Fitting a nanobody to a bacterial DUF6876 protein

A surface that mixes oily and charged groups poses an awkward chemical problem. Covering the oily parts releases water favorably, but burying a charge is costly unless something replaces its lost hydrogen bonds. The site on this bacterial DUF6876 domain-containing protein was such a surface: a helix bearing aromatic side chains and an aspartate, flanked by strands and a loop.

The target sequence: MEQKEQLTPTQILNSLHGFIGSEQFYRIYPNVIITEGVKFLCDQANCFWLIDCIYSYQTIKKVAVETFQVIDLTVDLANHTGLIVVTDGNEVELMRQELEFTDFPLSQIRLYYTDSTVLLPREY

The starting binder, a 115-residue nanobody: QVQLQESGGGLVQAGGSLRLSCAVSGITVSTANMYWYRQAPGKQRELVAIIVSPGATNYADSAKGRFTISRDNTKNTVYLQMDNLKPEDTAVYYCNARKGLDEYWGQGTQVTVSS

Co-folded model of the target and the binder:
Amino acid sequence: MEQKEQLTPTQILNSLHGFIGSEQFYRIYPNVIITEGVKFLCDQANCFWLIDCIYSYQTIKKVAVETFQVIDLTVDLANHTGLIVVTDGNEVELMRQELEFTDFPLSQIRLYYTDSTVLLPREY
Amino acid sequence: QVQLQESGGGLVQAGGSLRLSCAVSGITVSTANMYWYRQAPGKQRELVAIIVSPGATNYADSAKGRFTISRDNTKNTVYLQMDNLKPEDTAVYYCNARKGLDEYWGQGTQVTVSS
């Protein structure tokens, strides 16, 4: 019998600091590739849905024209609600999406999207 | 074995409505990310709507305000309600599921909107 062990939020955060680059890349969509660090995050936090959200945002013209995008997820851990905000590299908001429910385990995470790749800030 | 089966397509006059269904077996729709895509003849397949496992939805600009994705977890089924249909909505509509890195497609259902 195989047991899967999930890291605690603190263990996830500590592990993310070790991802300062990526040698392996994983193609999710033709225009969305993820790094080793992002795959680790998605596996541990069960958040591949966030990658799917980023993919869907590229159908929005205002978002799609920006070559560098910052994706911030913030979560109210007590109420299980969240907010995704996408900005360009100059803090100009391109779009936002409220999440009526999420069990994402961290109070916040930041991702970059550039060159068809989703990456952690430290991997940039 | 995961299977997705679309239904509910057909011929409809412009301004009309259709509800597409995607019956799913082999995975639980509430734990997967569910999509509707469409492909018109000679065009690339395009995303229409998404419902991610936490329940958030998003729509392509062409569908926003007219189409609604939903799911019924007790029937393990995803729906696309399409209102105020236009001839440019004519396409084969596909249901798609993603769970982690795994991806599954249905065979599609034809929607034809006459002027």
């Amino acid at each position: 019998m195989e047991q899967k062990e999930q890291l605690t939020p603190t263990q996830i955060l500590n592990s993310l600091h070790g991802f300062i680059g990526s040698e392996q890349f994983y193609r999710i969509y033709p225009n969305v590739i993820i790094t080793e660090g992002v795959k680790f995050l998605c596996d541990q936090a069960n958040c591949f849905w966030l990658i799917d959200c980023i993919y869907s945002y590229q159908t929005i013209k205002k978002v799609a024209v920006e070559t560098f995008q910052v994706i911030d997820l913030t979560v109210d851990l007590a109420n299980h609600t969240g907010l995704i905000v996408v900005t360009d590299g100059n803090e100009v908001e391109l779009m936002r999406q409220e999440l009526e429910f999420t069990d994402f385990p961290l109070s916040q995470i930041r991702l970059y999207y550039t060159d068809s790749t989703v990456l952690l800030p430290r991997e940039y | 074995q995961v299977q997705l089966q679309e239904s509910g397509g057909g011929l409809v006059q412009a301004g009309g409505s259709l509800r597409l269904s995607c019956a799913v077996s082999g995975i639980t729709v509430s734990t997967a990310n569910m999509y509707w895509y469409r492909q018109a003849p000679g065009k690339q397949r395009e995303l229409v709507a998404i419902i991610v496992s936490p329940g958030a939805t998003n729509y392509a600009d062409s569908a926003k305000g007219r189409f609604t994705i939903s799911r019924d977890n007790t029937k393990n089924t995803v729906y696309l309600q399409m209102d105020n249909l236009k001839p440019e909505d004519t396409a084969v509509y596909y249901c798609n599921a993603r769970k982690g890195l795994d991806e599954y497609w249905g065979q599609g259902t034809q929607v034809t909107v006459s002027s």

Residues are numbered sequentially along each chain, without an antibody numbering scheme. All structures and binding outcomes here were predicted by computer, not measured.

At the start, the binder's CDR1 loop hydrogen-bonded to target D52 through N33 and Y35. CDR2 lay against the target helix, framework residues Y37 and L47 met target Y55, and CDR3 reached target I28, Y29 and F48. Each variant was built on the best design so far, the baseline, and compared with it.

After V52→T in CDR2, the binder likely bound far more loosely. Valine had packed against target W49 and C53, whereas threonine kept only C53. The two are similar in shape, but threonine swaps a methyl for a hydroxyl, which probably suited this oily spot poorly.

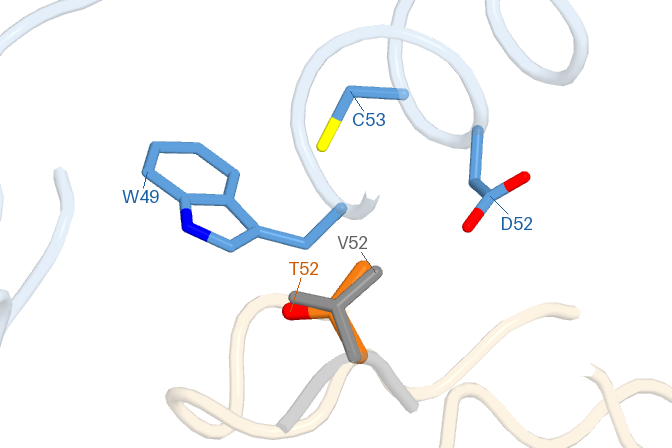
V52→T near target W49, D52 and C53, with the old side chain gray, the new one orange and target residues blue. The close-ups each come from a single predicted structure, whose polar contacts are dashed; the description keeps to bonds found in a majority of the models.

According to the prediction, L101→Y in CDR3 made the binder worse at holding the target. Like leucine, tyrosine lay against target F48. It also packed on target K39 and hydrogen-bonded to K39 and D43, while binder N58 gained a bond to target Q97. These added contacts did not explain the loss.

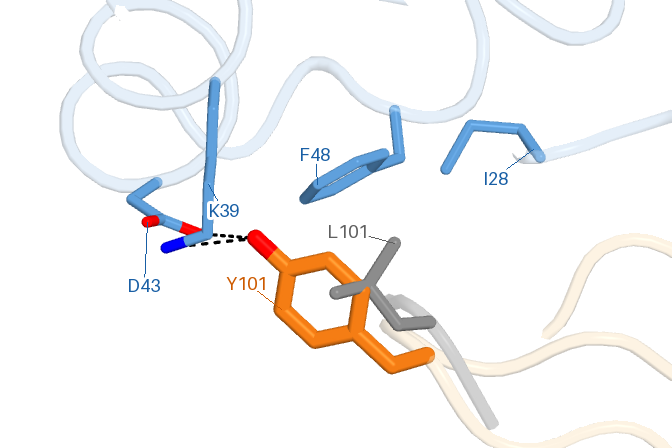
L101→Y with target I28, K39, D43 and F48.

Put simply, P54→I in CDR2 made the modelled binder stick more tightly. Proline had touched only target W49, but isoleucine also reached L99, F101 and T102, plausibly sheltering more of this largely nonpolar patch from water. Elsewhere, binder Y35, N58 and L101 picked up contacts with target Y55, Q97 and Y26, respectively. This variant became the baseline.

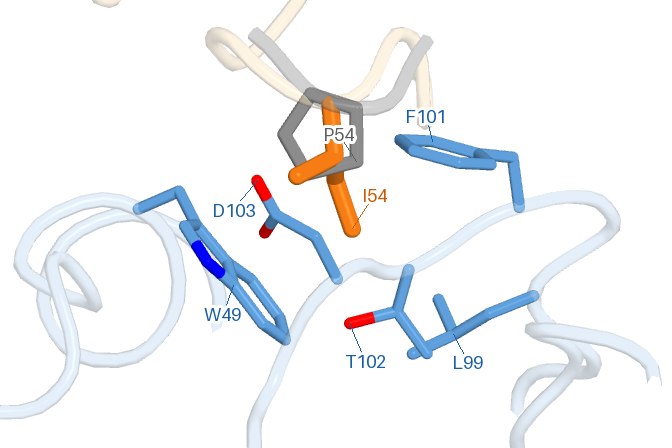
P54→I with target W49, L99, F101 and T102.

Carrying T31→S in CDR1, V52→T and L101→S, the binder was predicted to bind far worse than the baseline, and could not be placed reliably on the target. T31 had made no lasting contact, but the other mutations put hydroxyls where hydrocarbon had met target aromatics. V52→T was a natural suspect, though the blame could not be divided.

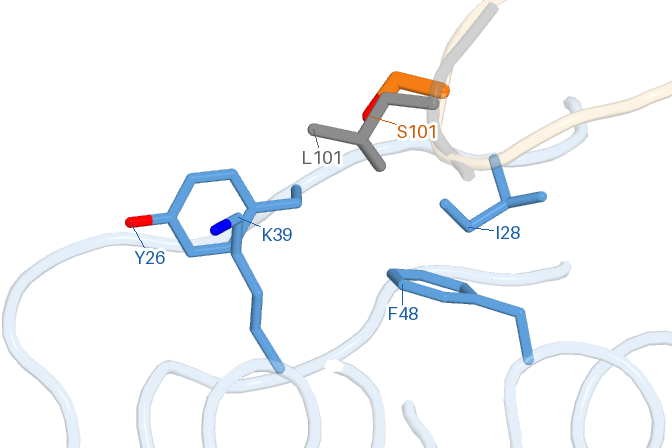
L101→S, laid onto the baseline's pose, near target Y26, I28, K39 and F48.

Introduced together, Y35→F, I54→W and T57→I produced a large loss in predicted binding. Without a hydroxyl, F35 could not hydrogen-bond to target Y29 and D52, and it also lost Y55. W54 gave up target L99 and T102 while reaching D103. In CDR2, I57 kept its bond to target Q97, which ran through the backbone. Either of the first two changes might have been costly.

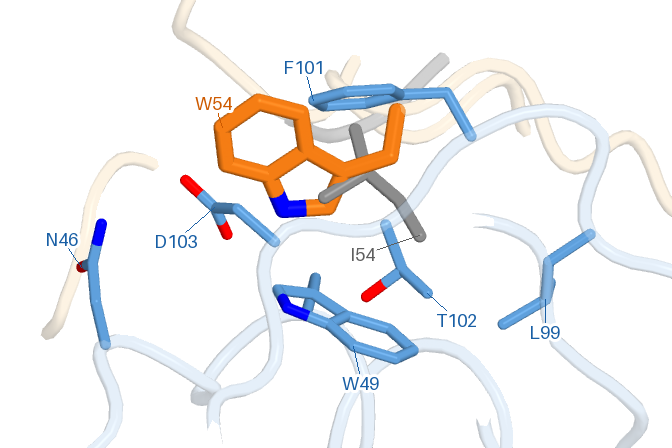
I54→W with target W49, L99, F101, T102 and D103.

V52→T alone, now alongside I54, hurt predicted binding badly. Threonine lost target W49 and only grazed C53 and S56, while binder Y35 lost its packing on target Y55 and Y37 its hydrogen bond to it. The extra contacts at position 54 apparently could not offset a polar group here.

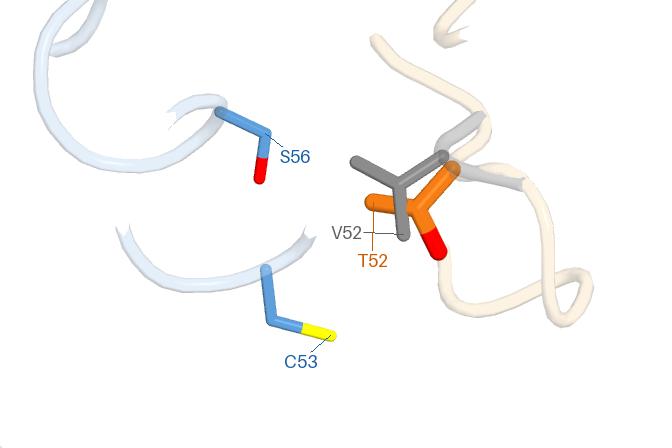
V52→T near target C53 and S56, with the old binder laid onto the new pose.

With N33→I, Y35→I and I54→F, the binder likely held on far more weakly. I33 still lay against target W49 and D52, I35 touched only Y29, and F54 lost T102. Neither isoleucine could hydrogen-bond to target D52, so its carboxylate may have been covered without adequate partners, although no single mutation was isolated.

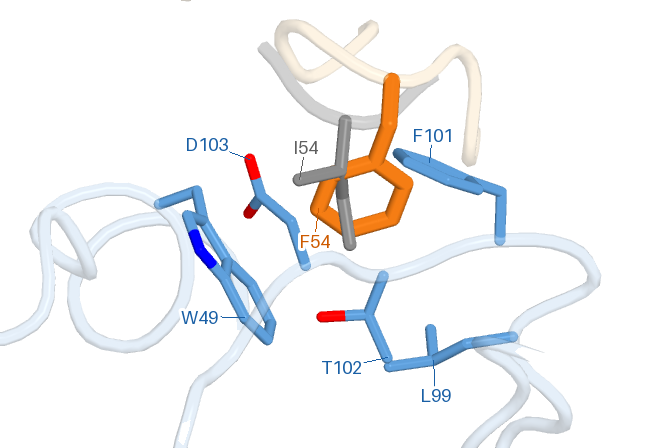
I54→F with target W49, L99, F101 and T102.

The prediction for N33→Y, Y35→F and L101→G was a far poorer hold on the target, with no trustworthy arrangement of the complex. The set put a large ring where asparagine had met target D52, removed the hydroxyl at position 35 and deleted the side chain that had touched target Y26 and F48. Any of these could have contributed.

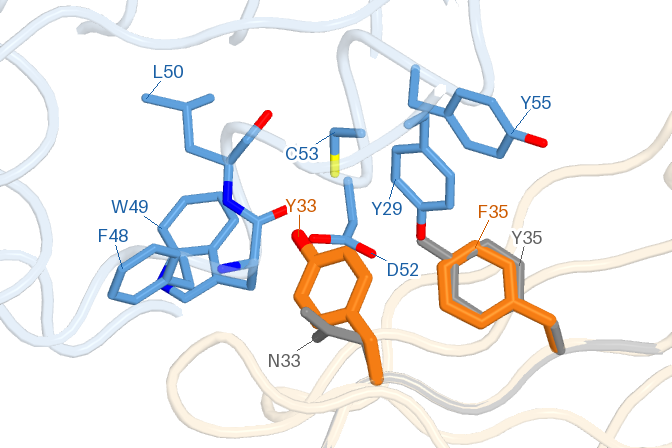
N33→Y and Y35→F, laid onto the baseline's pose, near target Y29, W49, D52 and Y55.

Together, I50→N, V52→H and I54→Y made the modelled binder stick far less tightly, and its position became uncertain. These CDR2 side chains had formed a hydrocarbon strip running from target S56 past W49 to F101. Adding polar groups throughout, with rings at 52 and 54, probably spoiled that fit.

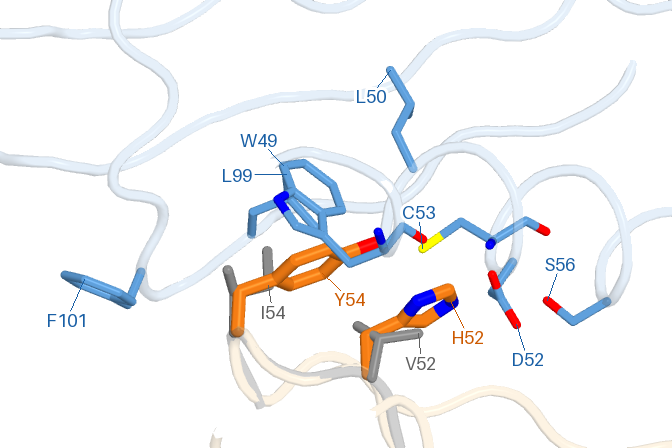
I54→Y and V52→H, laid onto the baseline's pose, near target W49, C53, L99 and F101.

A variant carrying Y35→W, S53→I in CDR2 and L101→V was expected to bind far worse than the baseline. W35 kept a hydrogen bond to target Y29 but lost the one to D52, and binder Y37 lost its bond to target Y55. V101 left target Y26 and F48, merely brushing I28. I53 packed against target W49, which serine had only skimmed, but any benefit was hidden by the other changes.

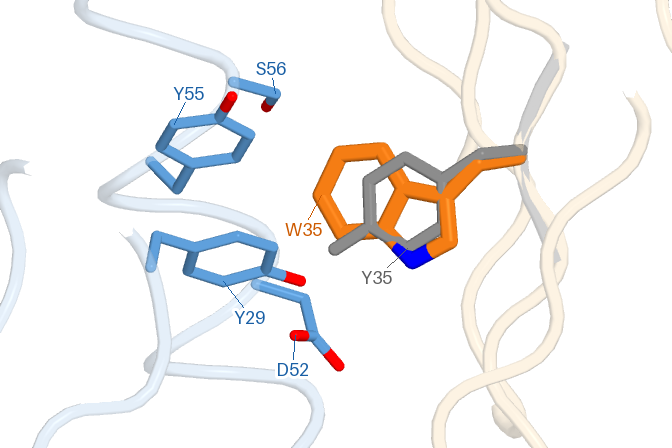
Y35→W with target Y29, D52, Y55 and S56.

Introducing V52→K, R98→K in CDR3 and L101→Y caused a steep drop in predicted binding and left no dependable pose. K52 brought a charge to the spot beside target W49. K98 preserved arginine's charge but lacked the flat, hydrogen-bonding guanidinium group of a side chain that had lain against target I28 and Y29. The individual effects could not be separated.

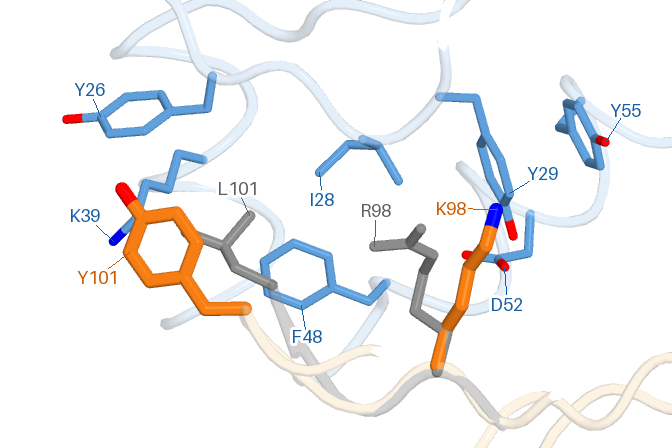
L101→Y and R98→K, laid onto the baseline's pose, near target I28, Y29, K39 and F48.

I54→T greatly weakened predicted binding. Threonine kept target W49 but lost L99, F101 and T102, the residues isoleucine had gained over proline. It was probably too short and too polar to span the patch.

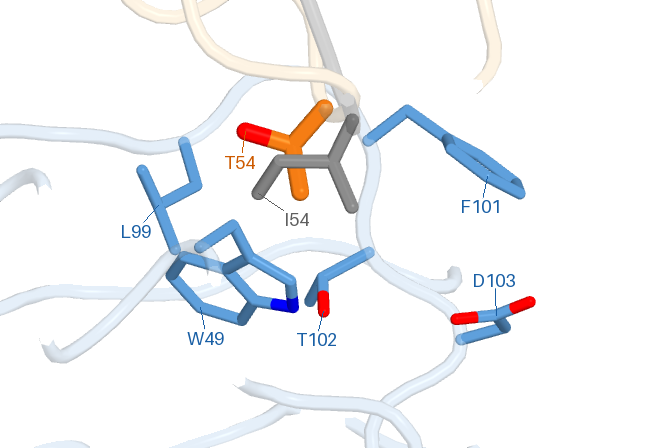
I54→T with target W49, L99, F101 and T102.

After V52→I, the binder likely bound far more loosely. Isoleucine still touched target W49 and C53, but binder N33, Y35 and I54 lost packing against target W49, Y55 and F101, respectively. The extra carbon may have nudged the surfaces apart. Together with the threonine results, this suggested that position 52 needed valine's size as well as its oiliness.

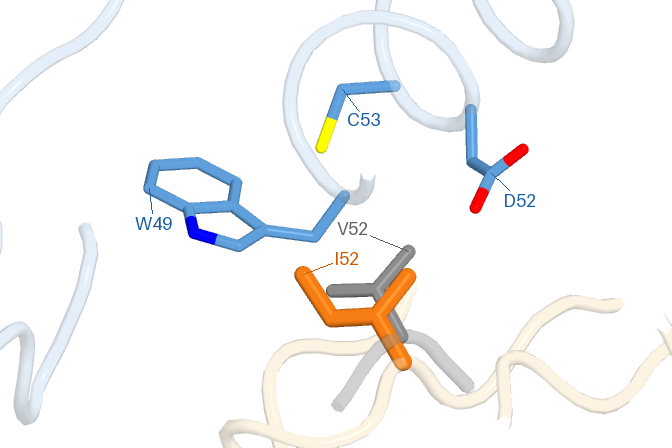
V52→I with target W49, D52 and C53.

According to the model, R98→Y left the binder far worse at holding the target, with no convincing placement. Arginine had lain against target I28 and Y29, hydrogen-bonding to the backbone of I28 and to Y29. A rigid, neutral tyrosine presumably could not reproduce that combination, nor offer a positive charge near target D52.

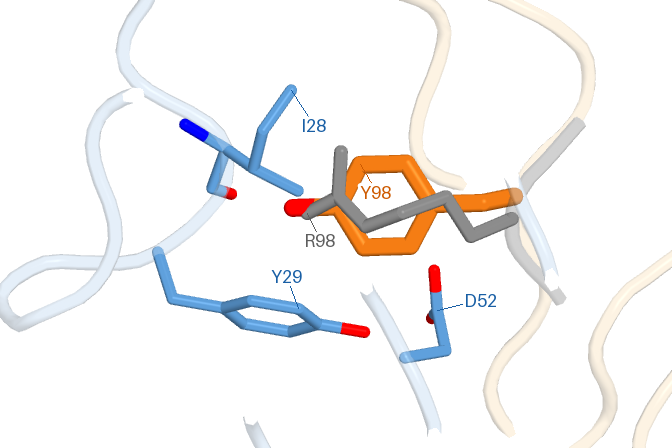
R98→Y, laid onto the baseline's pose, near target I28, Y29 and D52.

The combination of T57→N, Y59→T and R98→V made the binder stick far less tightly in the prediction, and the pose was unresolved. In CDR2, T57 had bonded to the target through its backbone and Y59 had hardly reached it. Losing arginine's contacts with target I28 and Y29 was therefore the likeliest cause, though unproven.

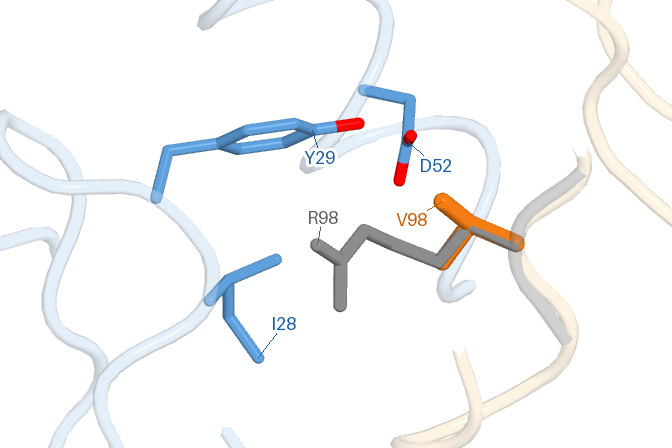
R98→V, laid onto the baseline's pose, near target I28, Y29 and D52.

With S53→T, I54→R and Y59→R, computed binding fell far below the baseline, and the complex had no reliable geometry. Binder S53 and Y59 had made only glancing contacts, whereas I54 had covered the patch around target W49, L99 and F101. A long, charged arginine seemed ill suited there, but was not tried alone.

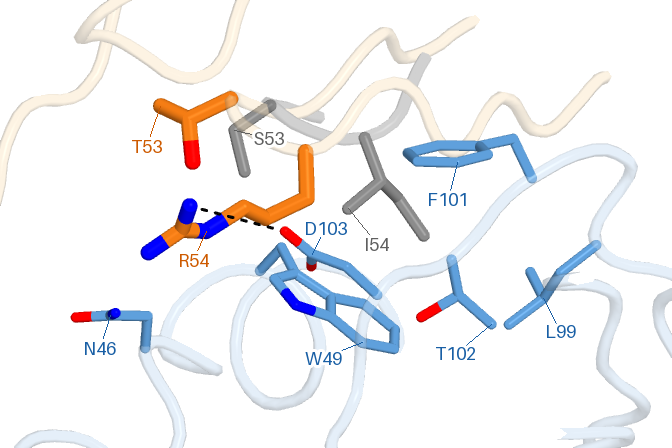
I54→R and S53→T near target W49, L99, F101 and D103.

Introduced into the baseline, T31→S, N33→S and S53→P produced a large gain in predicted binding. S31, like threonine, made no lasting contact. The smaller S33 kept the hydrogen bond to target D52 but no longer touched W49, while P53 now packed against that tryptophan. Proline may also have stiffened CDR2 in a useful shape, though no mutation could be credited alone. Binder Y35 stopped packing on target D52 but kept its hydrogen bond, and L101 lost target Y26. All three mutations were carried into the new baseline.

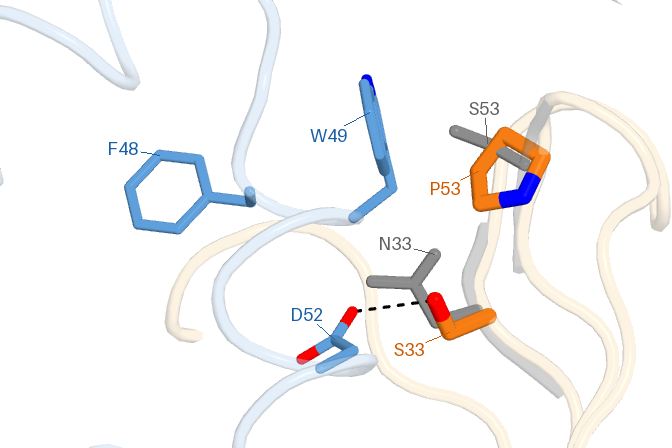
N33→S and S53→P with target F48, W49 and D52.

Y35→F, I50→S and N58→S together neither clearly helped nor hurt predicted binding, so the baseline stayed. F35 lost its hydrogen bonds but packed against target Y29, D52 and Y55. S50 traded packing for a hydrogen bond to target S56, while S58 lost its bonds to target S56 and Q97. Binder D61 gained a bond to the backbone of target K61, and R98 one to target Y29. These gains may have offset the losses, so the hydroxyl of Y35 was dispensable at least in this setting.

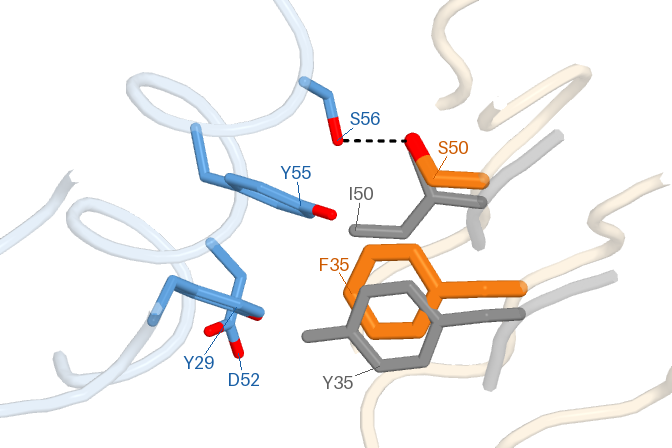
Y35→F and I50→S with target Y29, D52, Y55 and S56.

After I54→W alone, the binder likely bound far more loosely. Tryptophan touched the same target residues as isoleucine, W49, L99, F101 and T102, so the contacts did not account for the drop. Its bulky, rigid rings may simply have fitted less comfortably.

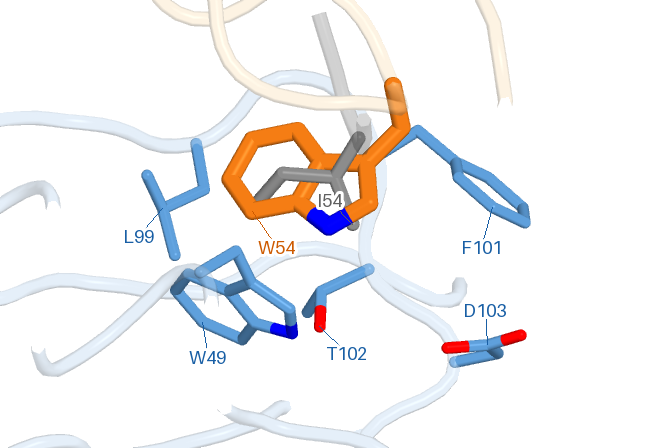
I54→W with target W49, L99, F101 and T102.

The best design overall carried T31→S, N33→S, S53→P and P54→I. It had a confidently modelled interface and was predicted to bind far better than the starting nanobody.

Its sequence: QVQLQESGGGLVQAGGSLRLSCAVSGITVSSASMYWYRQAPGKQRELVAIIVPIGATNYADSAKGRFTISRDNTKNTVYLQMDNLKPEDTAVYYCNARKGLDEYWGQGTQVTVSS

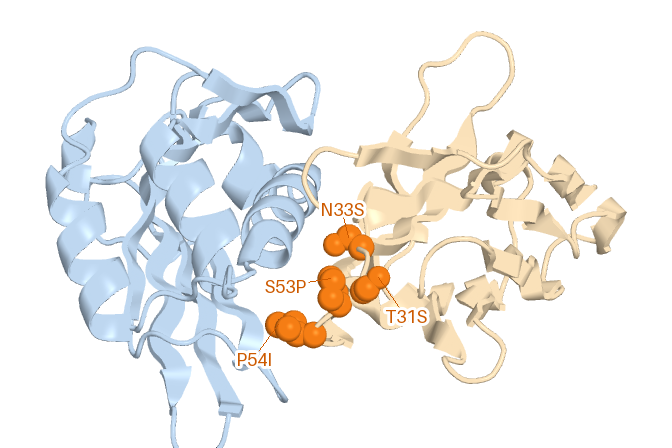
The final complex, with the target pale blue, the binder pale orange and side chains that differ from the start as orange spheres.

For this target, the predictions favored a closely fitted nonpolar CDR2 around target W49: valine at binder position 52, isoleucine at 54 reaching target L99 and F101, and proline at 53, the last supported only in combination. Beside it, the best design met target D52 with hydrogen-bond donors, a small serine at 33 and tyrosine at 35. Arginine at 98, against target I28 and Y29, was never replaced without a large predicted loss. Binder Y37 and L47 covered target Y55 but were never varied, while positions 35, 50 and 58 tolerated one joint change.

The predictions argued against polar or larger side chains at 52, threonine or tryptophan at 54, tyrosine in place of R98 or L101, and sets of mutations that removed the donors at both 33 and 35. They favored side chains of the right size and polarity over those that merely touched more of the target.